# Designing a minibinder against a DUF6382 domain-containing protein

The target is a DUF6382 domain-containing protein from Mogibacterium.

Target sequence: MEERLSRRIVGHSIPEYMIEILIQDYAGTFLRMVVSRNAGVYDLSYEQNGYRRCMAQRLPSPEKFRLLELLYDINEENENHLIPAERYMLEPELIYWKDHRIGRKTVRLLFYPDVKGEPFLRKWLILIEKILNPGVPEEKGLLEQMRYLLQKSNDPEKLRDLIQAARIRCEGSAEE

Starting binder sequence: SIEELKKIARILIEYVDEYPDKLDDDEIERFRKQRKKFKKIPELRFEAMILERLLDEVIERRR

Predicted structure:
């Protein structure tokens, strides 16, 4: 019953070259999809192939941080394949994983068009706020550091470095 | 891989050739950056040359 996911998309919102790159899975960052075109409307179907929705809010703190770092790397890969962040939604519900592992070979996104065309940093910050729990000290600490950083800089690479540092501290403290 | 990059290059060439008026300025810049990457790869120099020529024609038409 749930083996196939589908979405209906207005076709003129996705350039043909981008659809072809997505279908062929050259970037390796999205669930494999099948596109059906009917009268200017795209029906997108997705093959899960062992991928399940990642409940990111339920991950341990170091795994949350690893996922956030990975999303930056996924965006870089998408840019290298002519799929800019302005073209796809970045939401917790669209993150899929397999083997319960956070890695480039085990995490994929469900492609859904972003008709508003929001930049990566904005969507990533919103996602970070949704995933991190301020009731957990390590996650609260990162949120505070993030807000301080953003008063001085809009550089996503600096934020990635900040998240990485938080992950390393969190992993180093877990020596019980 | 080189084979995937060659296929991507051909996708871009075909799109610019078929739909030159559909490229916005950001897409033109992204395609030009991709062409520079292709030019550094000997196996893709032909594709890089074609893509450059097509993008130059698109830019010229918009003057």
């Amino acid at each position: 019953m749930e083996e196939r996911l589908s979405r209906r998309i207005v076709g003129h919102s996705i350039p043909e070259y981008m659809i072809e790159i997505l279908i062929q899975d050259y970037a390796g960052t999205f669930l494999r999809m099948v596109v059906s075109r009917n009268a200017g409307v795209y029906d997108l179907s997705y093959e899960q192939n062992g991928y399940r929705r990642c409940m990111a809010q339920r991950l341990p703190s170091p795994e949350k941080f690893r996922l956030l770092e990975l999303l930056y790397d996924i965006n870089e890969e998408n840019e290298n394949h002519l799929i800019p962040a302005e073209r796809y939604m970045l939401e917790p519900e669209l993150i899929y994983w397999k083997d319960h592992r956070i890695g480039r070979k085990t995490v994929r996104l469900l492609f859904y068009p972003d008709v508003k065309g929001e930049p990566f940093l904005r969507k990533w910050l919103i996602l970070i706020e949704k995933i991190l729990n301020p009731g957990v000290p390590e996650e609260k600490g990162l949120l505070e550091q993030m807000r301080y950083l953003l008063q001085k800089s809009n550089d996503p690479e600096k934020l990635r470095d900040l998240i990485q540092a938080a992950r390393i501290r969190c992993e180093g403290s877990a020596e019980e | 891989s080189i084979e995937e990059l060659k296929k991507i290059a051909r996708i871009l060439i075909e799109y610019v050739d078929e739909y030159p008026d559909k490229l916005d300025d950001d897409e033109i810049e992204r395609f030009r950056k991709q062409r520079k990457k292709f030019k550094k790869i000997p196996e893709l120099r032909f594709e890089a040359m074609i893509l450059e020529r097509l993008l130059d024609e698109v830019i010229e038409r918009r003057r």

All structures and binding effects here are model predictions, and experiments might show something different.

## 1. E27K

Does the E27K mutant bind better than the starting design, our first reference? No, predicted binding declines.

In the binder's second helix, E27 rests against the target's Y17, hydrogen-bonds to it and forms a salt bridge with target R87. With lysine there, the binder sits differently, and K27 lies against target L82 instead. Reversing the charge probably turns the attraction to R87 into repulsion. E27 stays.

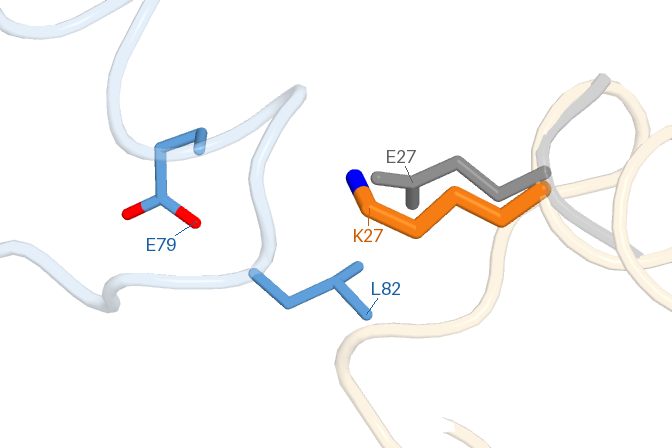
E27K near target E79 and L82, with the old binder overlaid on the new pose, the old side chain gray, the new one orange and target residues blue. Here and below, any dashes link polar atoms that lie close in one sampled model; the description keeps to bonds found in a majority of the models.

## 2. F31I and Q34D

Is binding enhanced by F31I together with Q34D? No, it is predicted to be essentially unaltered.

On the binder's second helix, F31 leans on target Y17, while Q34 only grazes target N80 and L82. Neither new side chain keeps a lasting contact. The binder also takes a different pose, which may offset the loss of ring-to-ring packing. The reference is unchanged.

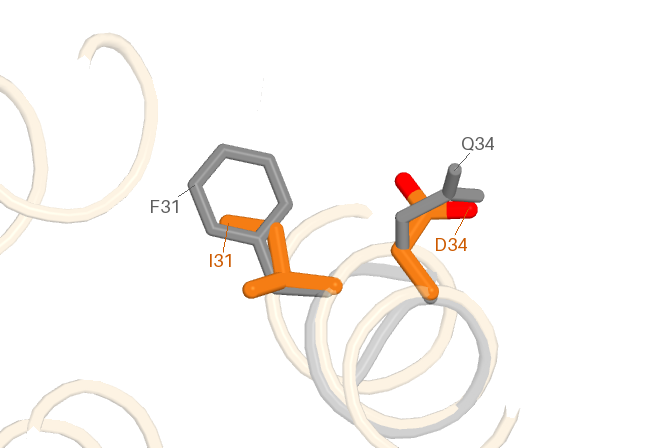
F31I and Q34D, with the old binder overlaid on the new pose.

## 3. E27V

If the binder carried E27V, would its binding get stronger? No, it would be expected to weaken instead.

Valine is short and uncharged, and merely brushes target Y17 and R87. The loss of glutamate's hydrogen bond and salt bridge likely outweighs the new packing between binder Y19 and target E16, so even a replacement without a positive charge appears costly here. E27 is kept.

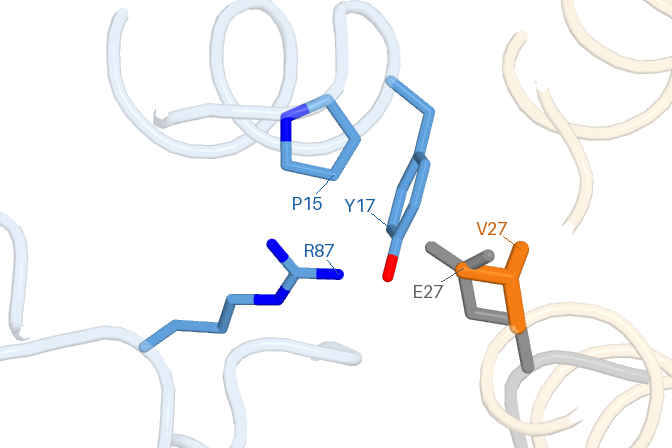
E27V with target P15, Y17 and R87.

## 4. E4I

How would binding shift if the binder took on E4I? By the prediction, it would likely weaken.

E4, near the start of the binder's first helix, lies against target Y26, and isoleucine does the same. The contacts do not explain the decline, but they caution against assuming that a greasier side chain helps beside an aromatic ring. The replacement is dropped.

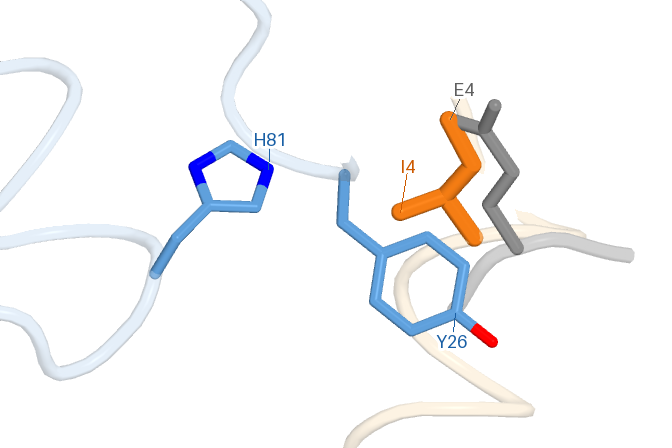
E4I with target Y26 and H81.

## 5. Q34L

How does Q34L alter the interaction between binder and target? The computed interaction is greatly diminished.

Binder Q34 only skims target N80 and L82 in the reference, yet the leucine mutant cannot be placed reliably on the target. Since aspartate was tolerated here alongside F31I, the position may prefer a polar side chain, though there are no dependable new contacts to confirm this. Q34 stays.

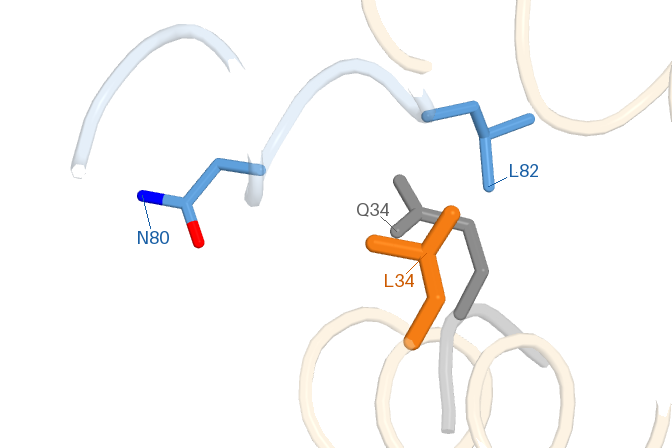
Q34L with target N80 and L82.

## 6. E4D and E27Q

Do E4D and E27Q make this binder stickier? No, it is predicted to be far less sticky.

No trustworthy arrangement of the complex emerges. E4D shortens the side chain that meets target Y26, while E27Q keeps glutamate's shape but removes the charge that pairs with target R87. Losing that salt bridge would fit the earlier mutants at position 27, but the two replacements cannot be judged separately. Neither is kept.

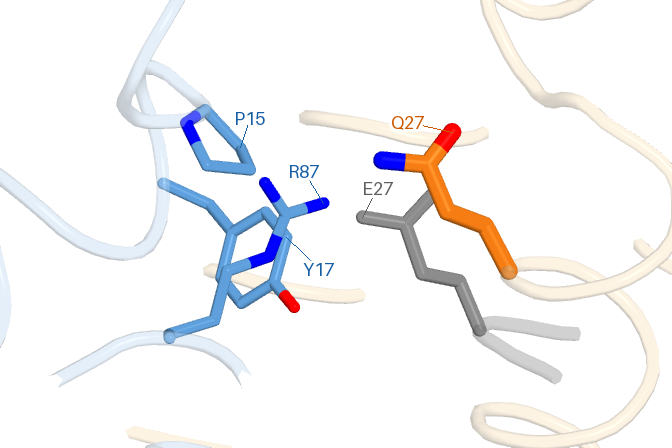
E27Q with target P15, Y17 and R87.

## 7. K7G

Compared with the reference, does the K7G mutant have improved binding? Yes, modelled binding improves.

K7, in the binder's first helix, rests on target Y26, whereas glycine hardly reaches it. Less contact does not itself explain a gain, and glycine usually makes a helix less stable. One possibility is that removing the long side chain eases crowding around Y26. This mutant becomes the reference.

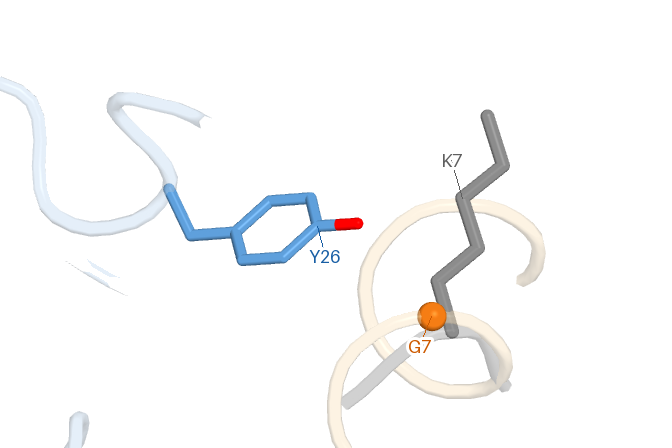
K7G with target Y26.

## 8. E4K and R35Q

Is binding enhanced by the pair E4K and R35Q? Yes, it is predicted to be enhanced.

Binder K4 still lies along target Y26, and now also hydrogen-bonds to the backbone of Y26 and to target H81. Lysine suits such a site because its long carbon chain can cover a ring while its amino group donates hydrogen bonds. Position 35, in the binder's second helix, has no lasting contact before or after. The contacts point toward K4, although neither replacement is tested alone. Both enter the reference.

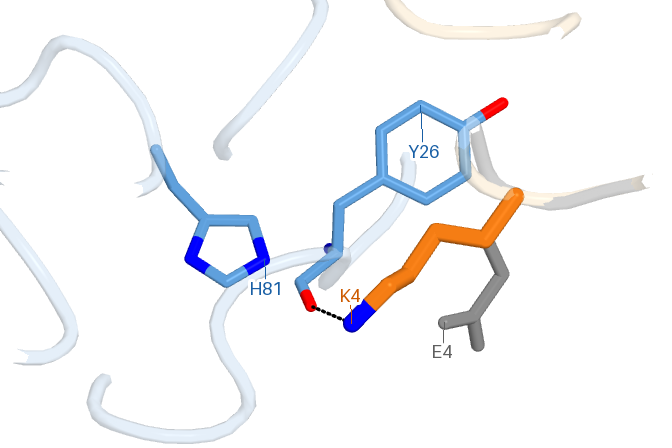
E4K with target Y26 and H81.

## 9. Y15V

If the binder carried Y15V, would it hold the target more tightly? No, its predicted hold would weaken sharply.

In the reference, Y15 on the binder's first helix spreads across target P15, E16 and Y17. With valine, the binder's placement becomes uncertain. A small, branched side chain probably cannot cover the surface that the broad tyrosine ring does. Y15 is retained.

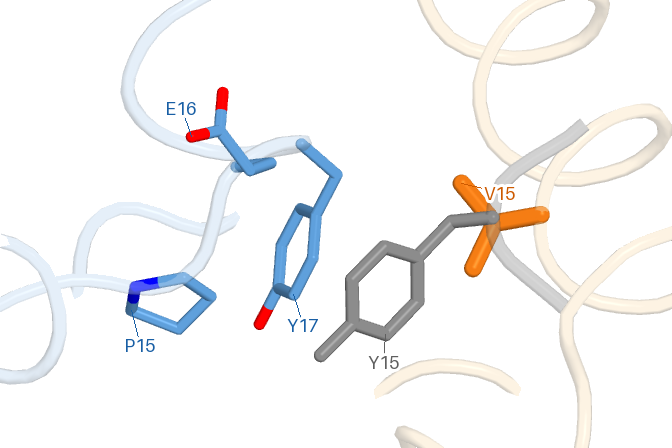
Y15V with target P15, E16 and Y17.

## 10. R32Q

How would binding shift with R32Q? It would probably not shift, according to the model.

Neither arginine nor glutamine at this position in the binder's second helix engages the target consistently. Both are polar and comfortable in helices, which may be why the exchange matters little. The reference keeps R32.

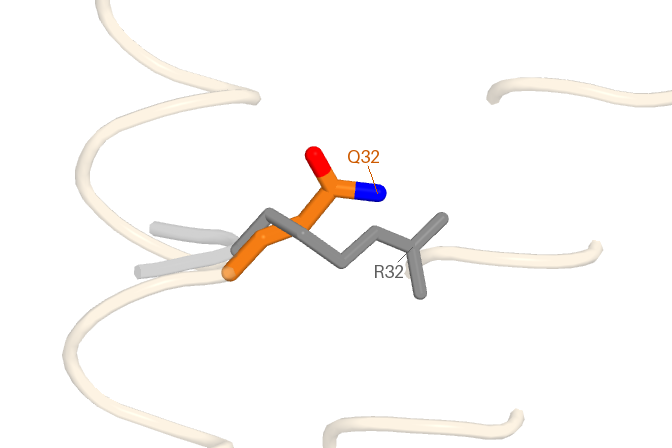
R32Q on the binder.

## 11. K4F and Q34I

What do K4F and Q34I do to the interaction? The predicted interaction is severely diminished.

In the current reference, binder Q34 hydrogen-bonds to the backbone of target N80 and sits against target L82, while binder K4 bonds to target Y26 and H81. Phenylalanine and isoleucine side chains cannot make these hydrogen bonds, which plausibly explains why no dependable pose is found. Either replacement could be responsible, and both are discarded.

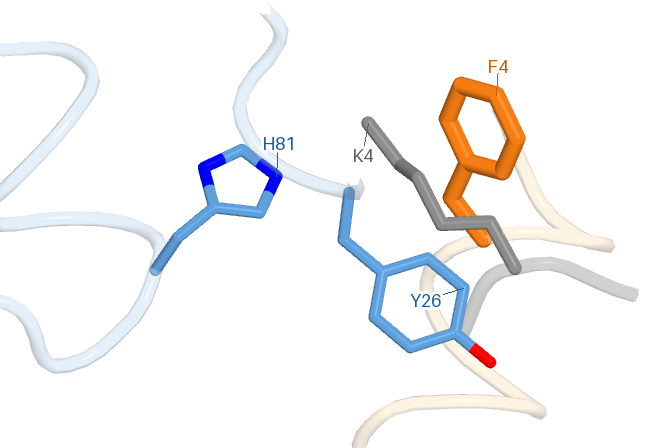
K4F with target Y26 and H81.

## 12. K4Q and F31V

Is the binder stickier with K4Q and F31V? No, it is computed to be much less sticky.

The mutant has no convincing position on the target, so only the old contacts offer clues. Glutamine is shorter than lysine and uncharged, and may not reproduce its bonds to target Y26 and H81. Valine lacks the ring that binder F31 sets against target Y17. Their separate costs are unknown, and the reference stands.

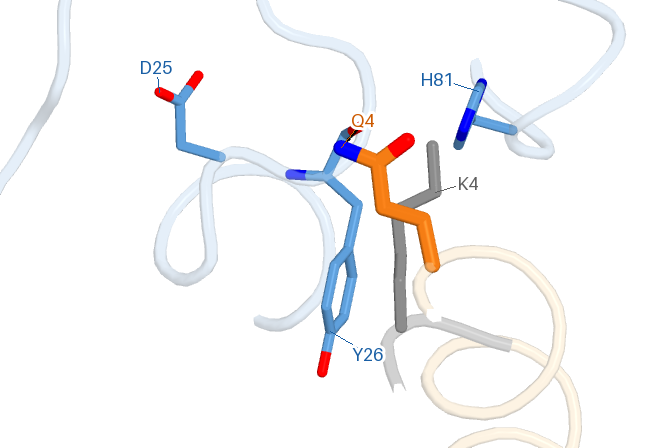
K4Q with target D25, Y26 and H81.

## 13. K4Y and G7P

Does the mutant with K4Y and G7P improve on the reference? No, predicted binding declines steeply.

Binder Y4 still touches target Y26 and hydrogen-bonds to target H81, but the bond to the Y26 backbone is gone. P7, like glycine, scarcely meets Y26. Elsewhere, binder I11 loses its contact with Y26, while binder R30 gains a salt bridge to target E86. Proline lacks the backbone NH that a helix uses for hydrogen bonding, so it may distort the first helix, though tyrosine could share the blame. Neither replacement is carried forward.

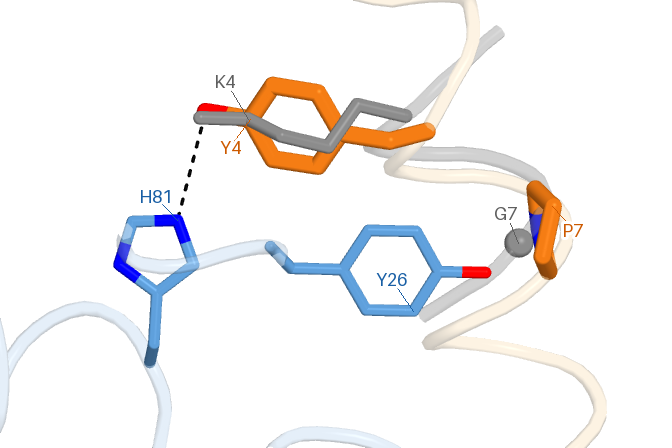
K4Y and G7P with target Y26 and H81.

## 14. F46D

Is binding enhanced by F46D? Yes, the model predicts that it is.

Position 46 lies in the binder's third helix and makes no persistent contact with the target as either phenylalanine or aspartate. The contacts therefore leave the gain unexplained, although an indirect effect on the binder's fold or charge is conceivable. F46D joins the reference.

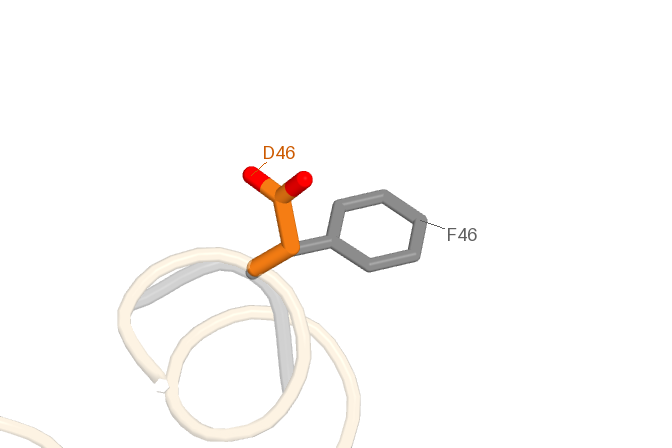
F46D on the binder.

## 15. D25E

Would binding get stronger if the binder carried D25E? No, it would be expected to stay about the same.

This replacement in the second helix adds one carbon and keeps the negative charge. Neither acid settles against the target, so the extra reach apparently finds no partner. D25 remains.

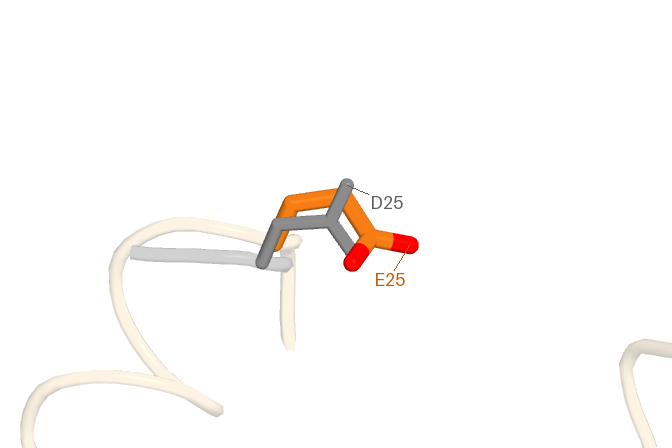
D25E on the binder.

## 16. K4F and R30S

How would binding shift if the binder took on K4F and R30S? It is predicted to weaken greatly.

In the reference, R30 on the binder's second helix forms a salt bridge with target E79 and lies against target P84. Serine has neither its charge nor its length, and phenylalanine cannot supply lysine's hydrogen bonds to target Y26 and H81. Either loss, or both, may be why the complex can no longer be modelled with confidence. The mutant is set aside.

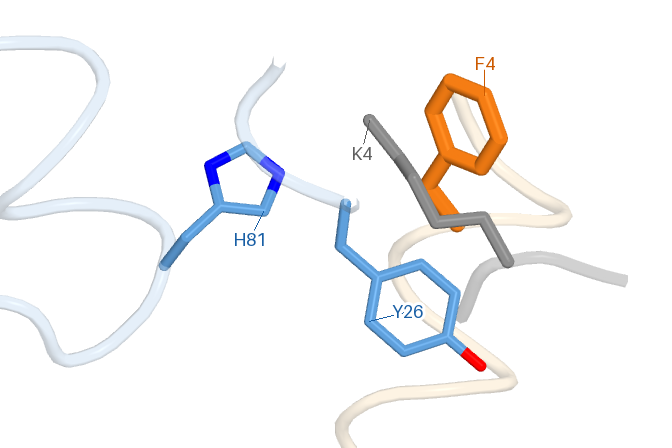
K4F with target Y26 and H81.

## 17. K39S and R63Q

How do K39S and R63Q alter the interaction? They leave it about the same in the prediction.

Position 39 is in the binder's second helix and position 63 is at its tail end. Neither has a stable target partner before or after, so these positive charges seem dispensable for binding. The reference does not change.

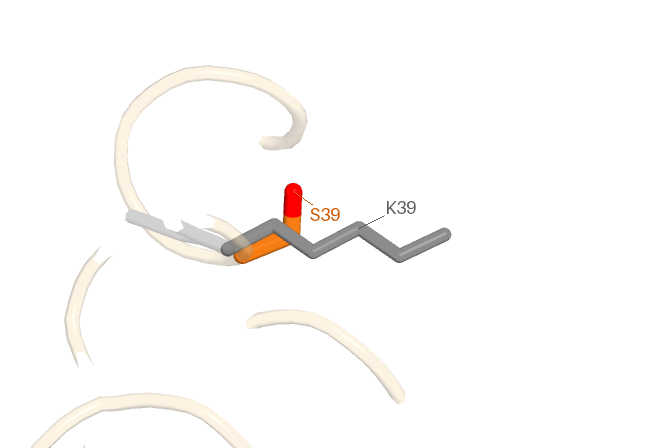
K39S on the binder.

## 18. I8L and E27S

Do I8L and E27S make the binder stickier? No, the modelled mutant is far less sticky.

In the binder's first helix, L8 keeps isoleucine's contact with target Y26 and also reaches target I21. S27, however, only grazes target Y17, giving up the hydrogen bond to it and the salt bridge to target R87. Binder K4 and Q34 also lose their bonds to the target backbone at Y26 and N80. E27S is the likelier cause, given the other mutants at that position, but I8L is not tested alone. Both are dropped.

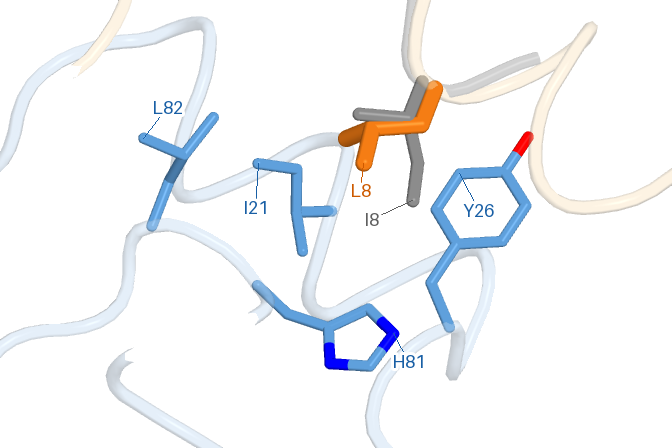
I8L with target I21, Y26, H81 and L82.

## 19. E27Y and Q34L

Compared with the reference, is binding improved by E27Y and Q34L? No, predicted binding falls a long way.

Binder Y27 lies against target P15 and Y17 and hydrogen-bonds to target R87, but the salt bridge and the hydrogen bond to Y17 disappear. Binder L34 still meets target L82 but cannot bond to the backbone of target N80. Added packing, including binder Y19 against target E16, apparently does not make up for these polar interactions. The reference is kept.

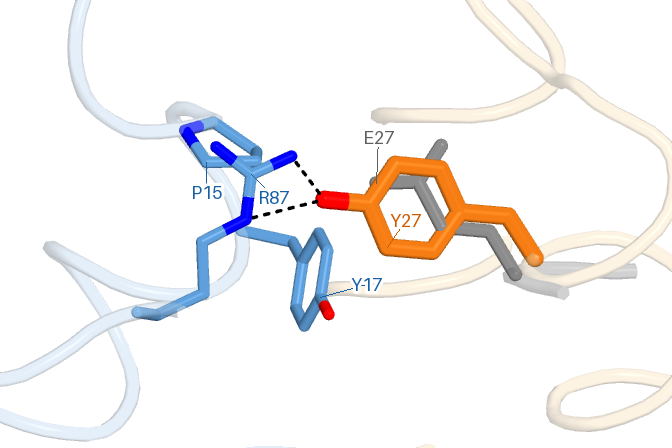
E27Y with target P15, Y17 and R87.

## What the predictions favor

The best design carries E4K, K7G, R35Q and F46D. It is predicted to bind far better than the starting design, with a confidently modelled interface.

Final binder sequence: SIEKLKGIARILIEYVDEYPDKLDDDEIERFRKQQKKFKKIPELRDEAMILERLLDEVIERRR

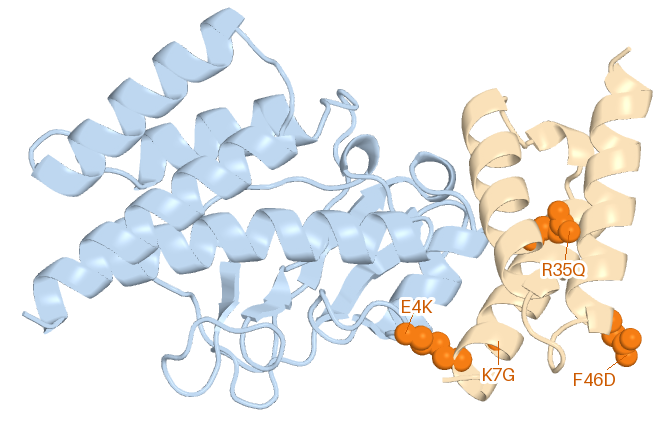
The whole final complex, with the target pale blue, the binder pale orange and side chains that differ from the start as orange spheres.

The predictions favor a binder whose first two helices cover the target's Y17 and Y26 with hydrophobic and aromatic side chains. Binder I11, L12, Y15 and F31 gather around target Y17, while binder I8 and I11 meet target Y26. A broad ring appears valuable at binder position 15. The case for one at 31 is less clear, because F31 is only ever replaced alongside another residue.

Around this core, the favored side chains are polar: glutamate at 27 for target Y17 and R87, lysine at 4 for target H81 and the Y26 backbone, glutamine at 34 for the target's N80 backbone, and probably arginine at 30 for target E79. Glycine at 7 and aspartate at 46 also help predicted binding, for reasons the contacts do not reveal.

The predictions argue against removing or reversing the binder's charge at 27, shrinking Y15 to valine, putting hydrophobic side chains at 4 or 34 and, less certainly, placing proline in the first helix.